Scientist: How does a binder cover an exposed strip of greasy side chains while accommodating the charges and backbone groups around it? That is the problem posed by this thioredoxin family protein from Cohnella.

Target: MEWEGGDWERLLAELTDGDLLYVYTPLCGTCALARRMLEIAEAMMPELRIRAANLNAMPGLAQRLRIESVPCLSLPDGESGERRSLYRFGSVVELTEAIRPS

Starting 68-residue minibinder: SRERRRRERRDFERMLEAFASELRAFPRNYRRRHGPSDANDARIRRIVSDMRRAVKALEAFLEATYPQ

Backbone model:
Amino acid sequence: MEWEGGDWERLLAELTDGDLLYVYTPLCGTCALARRMLEIAEAMMPELRIRAANLNAMPGLAQRLRIESVPCLSLPDGESGERRSLYRFGSVVELTEAIRPS
Amino acid sequence: SRERRRRERRDFERMLEAFASELRAFPRNYRRRHGPSDANDARIRRIVSDMRRAVKALEAFLEATYPQ
Repeated sequence: MEWEGGDWERLLAELTDGDLLYVYTPLCGTCALARRMLEIAEAMMPELRIRAANLNAMPGLAQRLRIESVPCLSLPDGESGERRSLYRFGSVVELTEAIRPS
Repeated sequence: SRERRRRERRDFERMLEAFASELRAFPRNYRRRHGPSDANDARIRRIVSDMRRAVKALEAFLEATYPQ
């Protein structure tokens, strides 16, 4: 689901501990494919809460979240309250394992 | 460079093959998670149909962006 609020401070204030943040840029081919992978994951697990953010529309977001490249999925990191970044979208199984605490 | 473009094509192809494989497994995995039912079978058919169209669009994108 695309976030349209305009700035990253509001985006981050609205994310809950369970929210996944997909960060992309327009005209990025692997981003288009990663989006489709995430759509399959949402279909499999309707309880997922995925927000999509266009990095070009949010100056400073990459620095704030230490995002090194796109596509990027920013995930909750267990119970720590920190977030971690996933850059490889190899399979839905890998995404599901990365999302689900074991 | 030409080598970089070839590597980018291979990476995209690998992601696309992984996506297609997941789509082939999706009906069984969905039924396992949510149970078999007529309602779930209808959802499966609609999702698979939509995603098969997405695969075709991504294959066209691959050839337009990384021609051989």

Colleague: The binder lays two helices against the target's Leu33, Met37, Ile40 and Met44, with the first making most of the contacts. Each round ranks a variant against the best design so far. Structures and outcomes alike are computed from models of the interface, not measured.

Scientist: I'm worried phenylalanine in place of His34 might wreck binding. Should I be?

Colleague: No, predicted binding improves, and the edit stays. This first-helix position gives up a hydrogen bond to target Met44's backbone and packing against target Pro46. However, binder Glu22 gains backbone hydrogen bonds to target Val92 and Val93, and binder Arg33 bonds to target Thr96, so the benefit may be indirect.

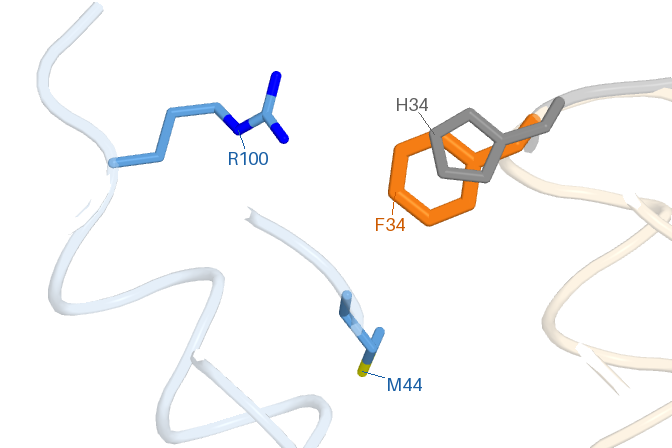
Phenylalanine (orange) in place of His34 (gray, overlaid on the new pose), with target Met44 and Arg100 (blue). Throughout, dashed lines are the polar contacts of just the one model drawn; the discussion ignores those that don't recur across predictions.

Scientist: Does leucine in place of Arg33 help or hurt?

Colleague: It hurts predicted binding. Arginine reaches from the first helix to hydrogen-bond with target Thr96, whereas leucine has no polar tip and only grazes that area.

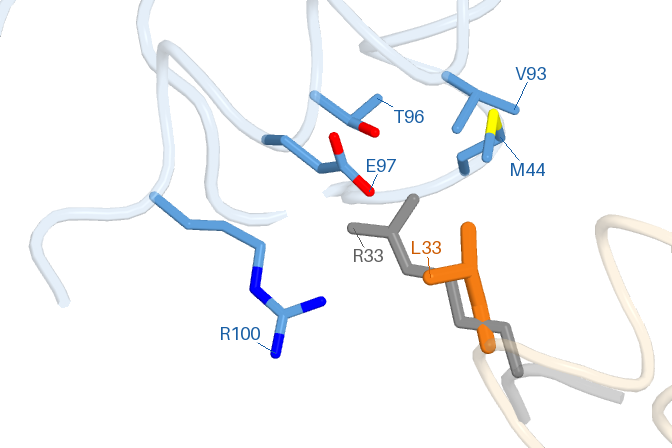
Leucine in place of Arg33, with target Met44, Thr96 and Arg100.

Scientist: True or false: methionine in place of Glu22, with serine in place of Tyr66, weakens binding.

Colleague: True, it is predicted to be much weaker, with no reliable bound arrangement. Methionine cannot reproduce glutamate's bonds to the target backbone, while Tyr66, in the binder's tail, only brushes target Gly29 beforehand. This round cannot separate their effects.

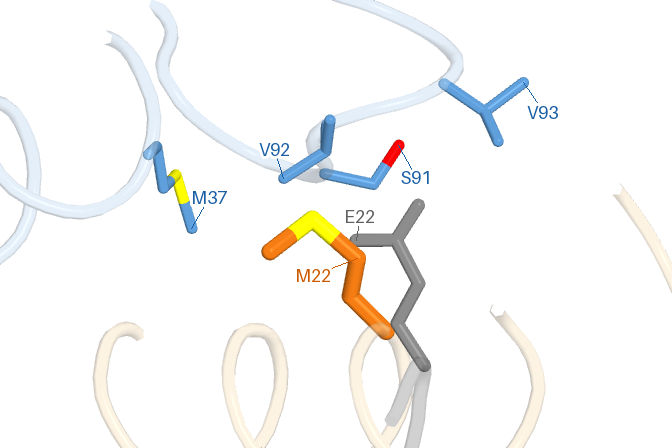
Methionine in place of Glu22, overlaid on the earlier pose, with target Ser91, Val92 and Val93.

Scientist: Can you tell me whether leucine in place of Glu22 damages the interface?

Colleague: Yes, predicted binding suffers badly, and again the binder's placement is uncertain. The backbone at target Val92 and Val93 probably needs a hydrogen-bond acceptor, which leucine lacks.

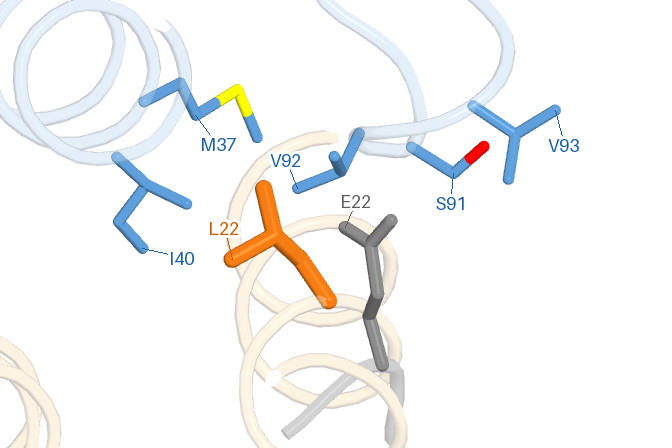
Leucine in place of Glu22, with target Met37, Val92 and Val93.

Scientist: Up, down or flat: binding with glutamine in place of Met15 and tyrosine in place of Phe61?

Colleague: Far down, in the prediction. On the first helix, glutamine keeps methionine's contact with target Leu33 but loses target Thr30. On the second, tyrosine preserves packing against target Gly29 and Ala32 and adds a bond to that glycine's backbone. A polar group on the greasy strip may be the cost, but neither edit is isolated.

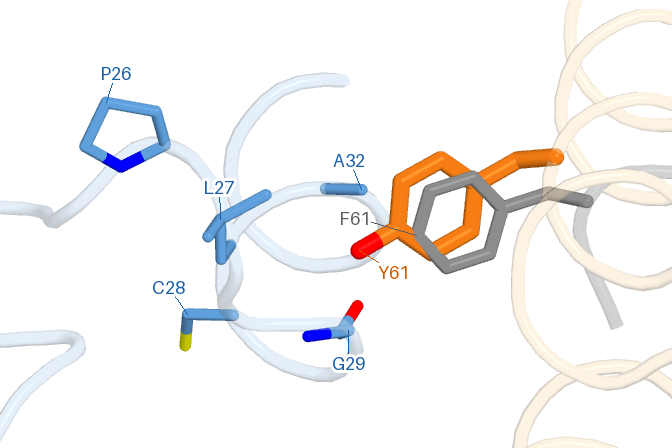
Tyrosine in place of Phe61, with target Gly29 and Ala32.

Scientist: What happens to affinity with glutamine in place of Phe12?

Colleague: Predicted affinity falls. The first-helix ring rests on target Gly29 and Leu33, while glutamine meets target Thr30 instead. The binder shifts and loses hydrogen bonds to target Val93 and Thr96, suggesting that the ring helps position the whole helix.

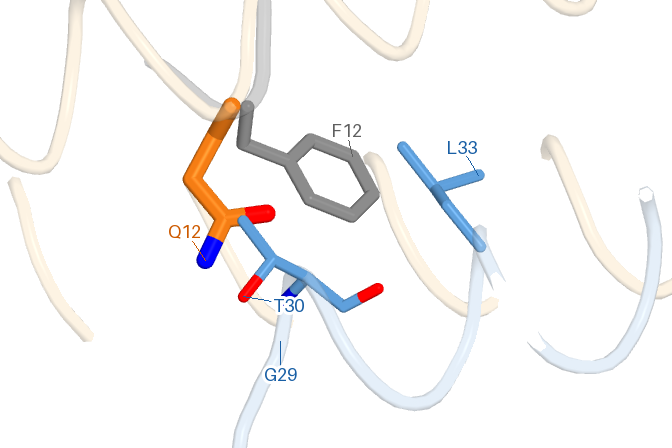
Glutamine in place of Phe12, with target Gly29, Thr30 and Leu33.

Scientist: Should I worry about glutamate in place of Asp50?

Colleague: No, it is predicted to leave binding alone. Both acids merely skim target Ile40 from the second helix. Aspartate stays.

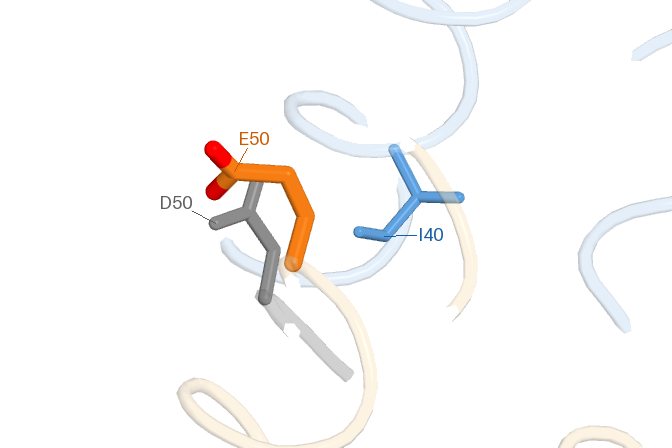
Glutamate in place of Asp50, with target Ile40.

Scientist: Does leucine in place of Tyr66 help or hurt?

Colleague: It hurts greatly in the model. The tail's tyrosine lightly touches target Gly29, and leucine makes no lasting contact. So small a difference doesn't explain the loss.

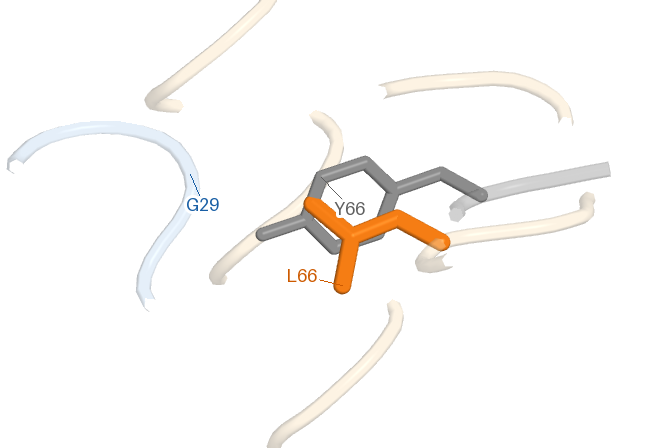
Leucine in place of Tyr66, with target Gly29.

Scientist: True or false: proline in place of Phe19 makes a weaker binder.

Colleague: True, far weaker by prediction, with no dependable pose. Phe19 sits mid-interface against target Met37, Ile40 and Val92. Proline removes that aromatic packing and may also bend the first helix.

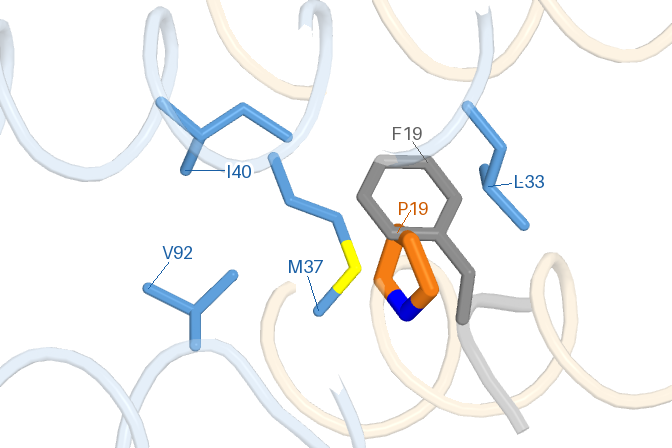
Proline in place of Phe19, with target Met37, Ile40 and Val92.

Scientist: Can you say whether threonine in place of Ala54, with serine in place of Ala57, damages the interface?

Colleague: Binding is expected to hold. On the second helix, threonine leans on target Arg36 as alanine does, and serine loses only a faint touch there. Extra packing elsewhere brings no net gain, and neither edit is kept.

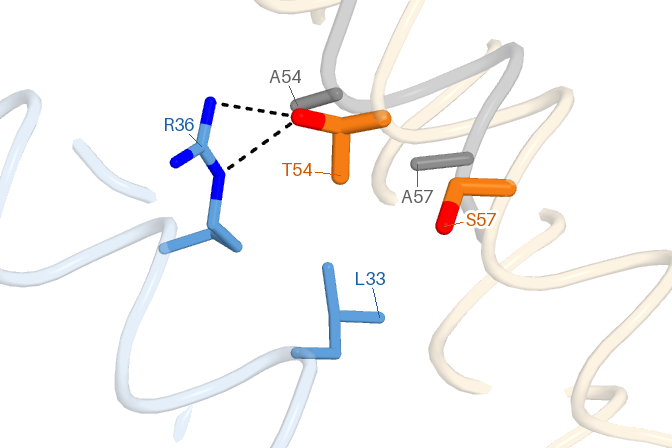
Threonine in place of Ala54 and serine in place of Ala57, with target Leu33 and Arg36.

Scientist: Up, down or flat after histidine in place of Arg33?

Colleague: Predicted binding is sharply down, and the model cannot place the binder with confidence. Like leucine, histidine is shorter than arginine and usually uncharged, so it may miss the bond to target Thr96.

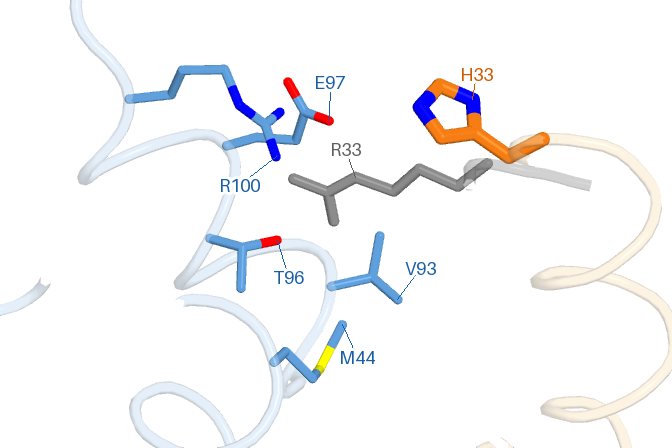
Histidine in place of Arg33, with target Met44, Thr96 and Glu97.

Scientist: What happens to affinity with valine in place of Asn29 and histidine in place of Phe34?

Colleague: Computed affinity rises, making this the best design so far. On the first helix, valine packs against target Met44, where asparagine has no stable contact. Histidine regains its bond to that methionine's backbone and its contact with target Pro46, though binder Arg33 releases target Thr96. Since phenylalanine outranks histidine in the first round, valine may be responsible, but it isn't tested alone.

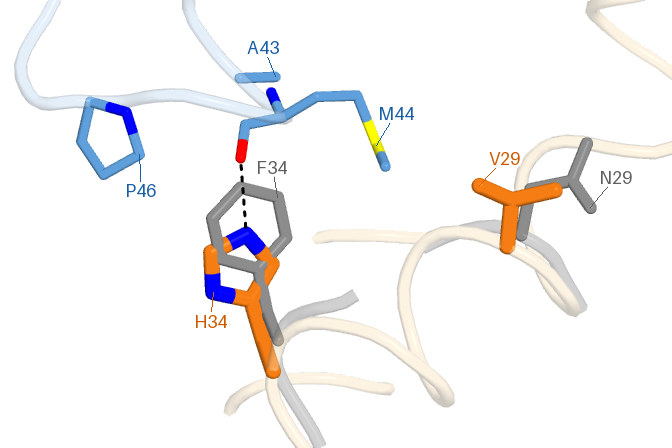
Valine in place of Asn29 and histidine in place of Phe34, old binder overlaid on the new pose, with target Ala43, Met44 and Pro46.

Scientist: I'm worried glutamine in place of Glu22 might ruin binding. Should I be?

Colleague: Yes, binding is predicted to worsen greatly. Despite its similar shape, glutamine keeps only the contact with target Ser91 and loses the bonds to target Val92 and Val93. Their backbone NH groups probably favor a charged acceptor.

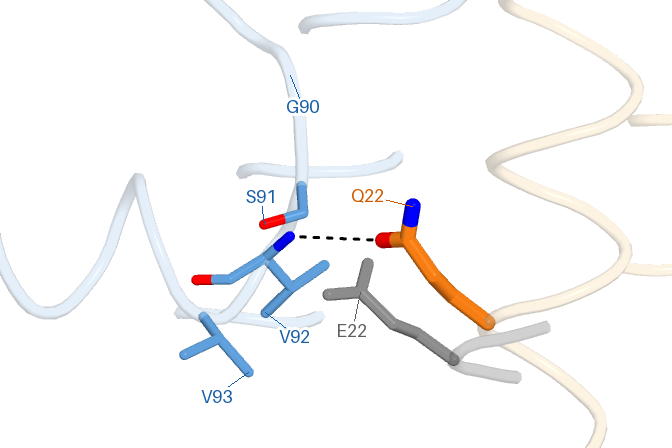
Glutamine in place of Glu22, with target Ser91, Val92 and Val93.

Scientist: Does aspartate in place of Glu22, with leucine in place of Val29, help or hurt?

Colleague: The pair hurts modelled binding. Leucine still meets target Met44, while aspartate bonds to target Val92 but misses Val93. That suggests reach matters alongside charge, although leucine could share the blame.

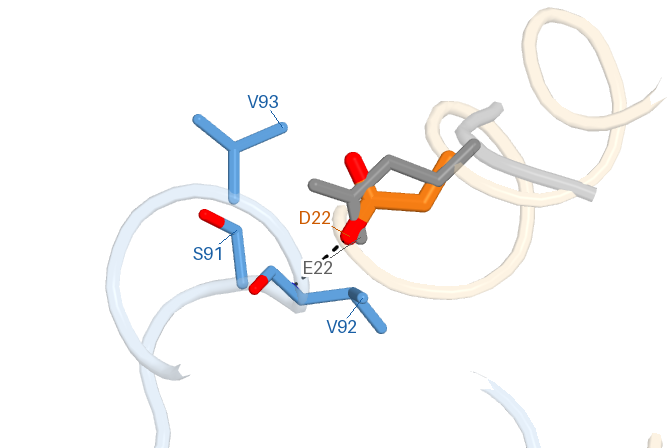
Aspartate in place of Glu22, with target Ser91, Val92 and Val93.

Scientist: True or false: arginine in place of Glu17 weakens binding.

Colleague: False, predicted binding barely shifts. Neither side chain steadily contacts the target from this first-helix position, which probably explains why reversing the charge is tolerated. Glutamate stays.

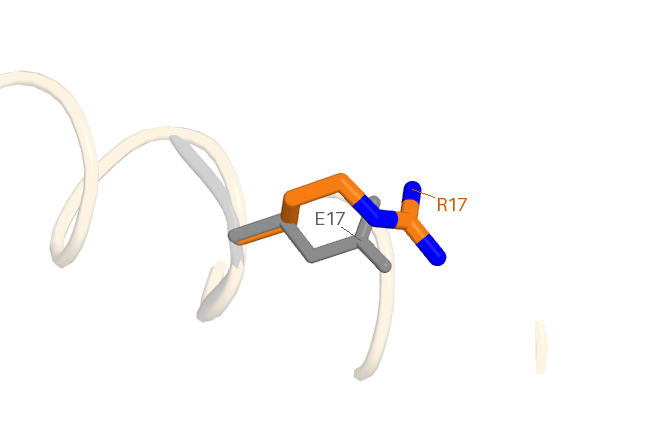
Arginine in place of Glu17, with no target residue close enough to draw.

Scientist: Could you tell me whether alanine in place of Phe19 damages the interface?

Colleague: Yes, binding is expected to suffer severely, and no trustworthy pose emerges. The ring now spans target Leu33, Arg36, Met37, Ile40 and Val92. Alanine suits helices, so lost packing seems the likeliest cause shared with proline.

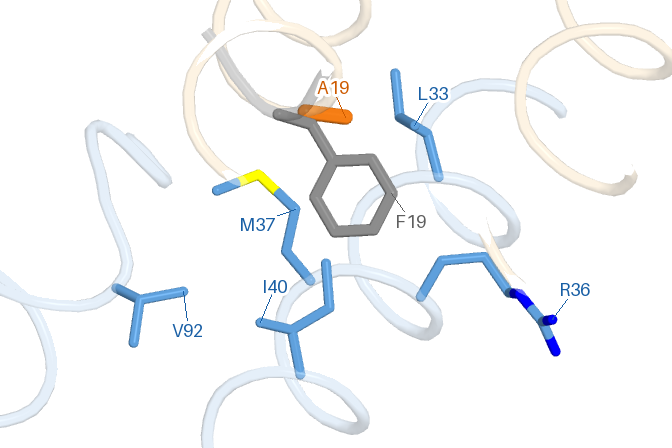
Alanine in place of Phe19, with target Leu33, Arg36, Met37, Ile40 and Val92.

Scientist: Up, down or flat with asparagine in place of Met51?

Colleague: Up, by prediction, and the edit is carried forward. Methionine lies against target Arg36, Glu39 and Ile40, whereas asparagine hydrogen-bonds to that arginine. A small polar group on the second helix may better suit this charged rim.

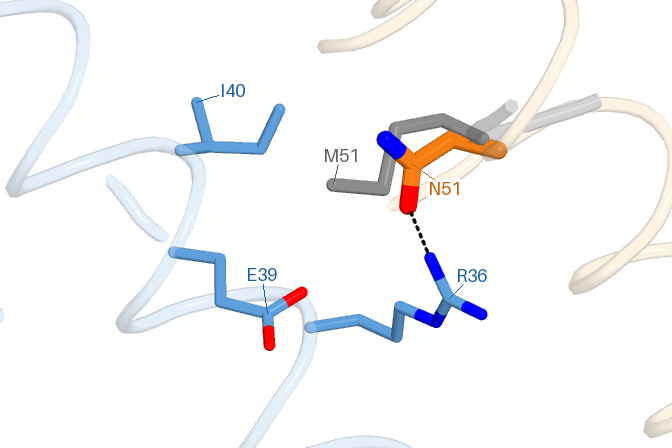
Asparagine in place of Met51, with target Arg36, Glu39 and Ile40.

Scientist: What happens to affinity with glutamate in place of Tyr30?

Colleague: Predicted affinity falls steeply. The first-helix tyrosine covers target Ala43 and Met44. With glutamate, the binder adopts a different pose, and the new side chain bonds to target Thr30. A charge probably cannot replace the ring on that nonpolar patch.

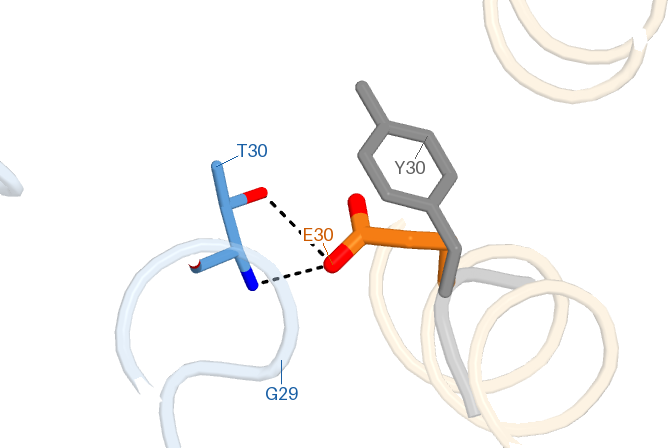
Glutamate in place of Tyr30, old binder overlaid on the new pose, with target Gly29 and Thr30.

Scientist: Which variant ranks highest overall?

Colleague: The one with valine in place of Asn29 and asparagine in place of Met51, with His34 restored. Its predicted binding is far better than the start's, and its interface is modelled with confidence.

Final sequence: SRERRRRERRDFERMLEAFASELRAFPRVYRRRHGPSDANDARIRRIVSDNRRAVKALEAFLEATYPQ

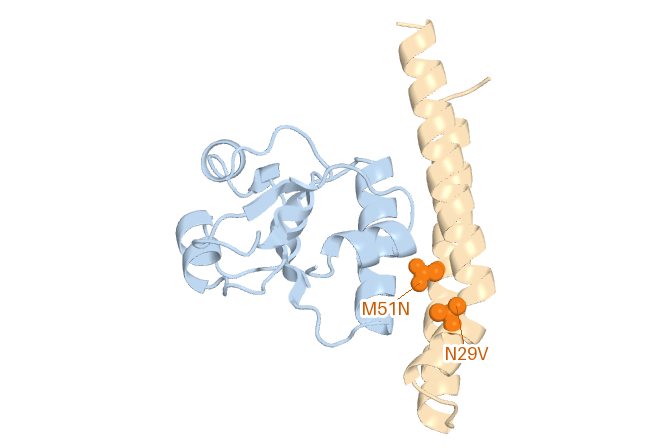
The final complex, with the target pale blue, the binder pale orange and side chains that differ from the start as orange spheres.

Scientist: So what does this target want from a binder?

Colleague: The predictions favor nonpolar cover along the strip: binder Phe12 and Met15 over target Leu33, binder Phe19 in the middle, and binder Val29 and Tyr30 around target Met44.

At the edges they favor precise polar partners. Binder Glu22 offers an acid long enough to reach the backbone of target Val92 and Val93, and binder Asn51 offers an acceptor to target Arg36. Binder Arg33 supplies length and positive charge, ending up bonded to target Met44's backbone and salt-bridged to target Glu47.

They disfavor shrinking the interface rings or making them polar, neutralizing binder Glu22, and shortening binder Arg33. They also favor keeping binder Tyr66, for unclear reasons. Binder positions 17, 50, 54 and 57 tolerate the edits tried.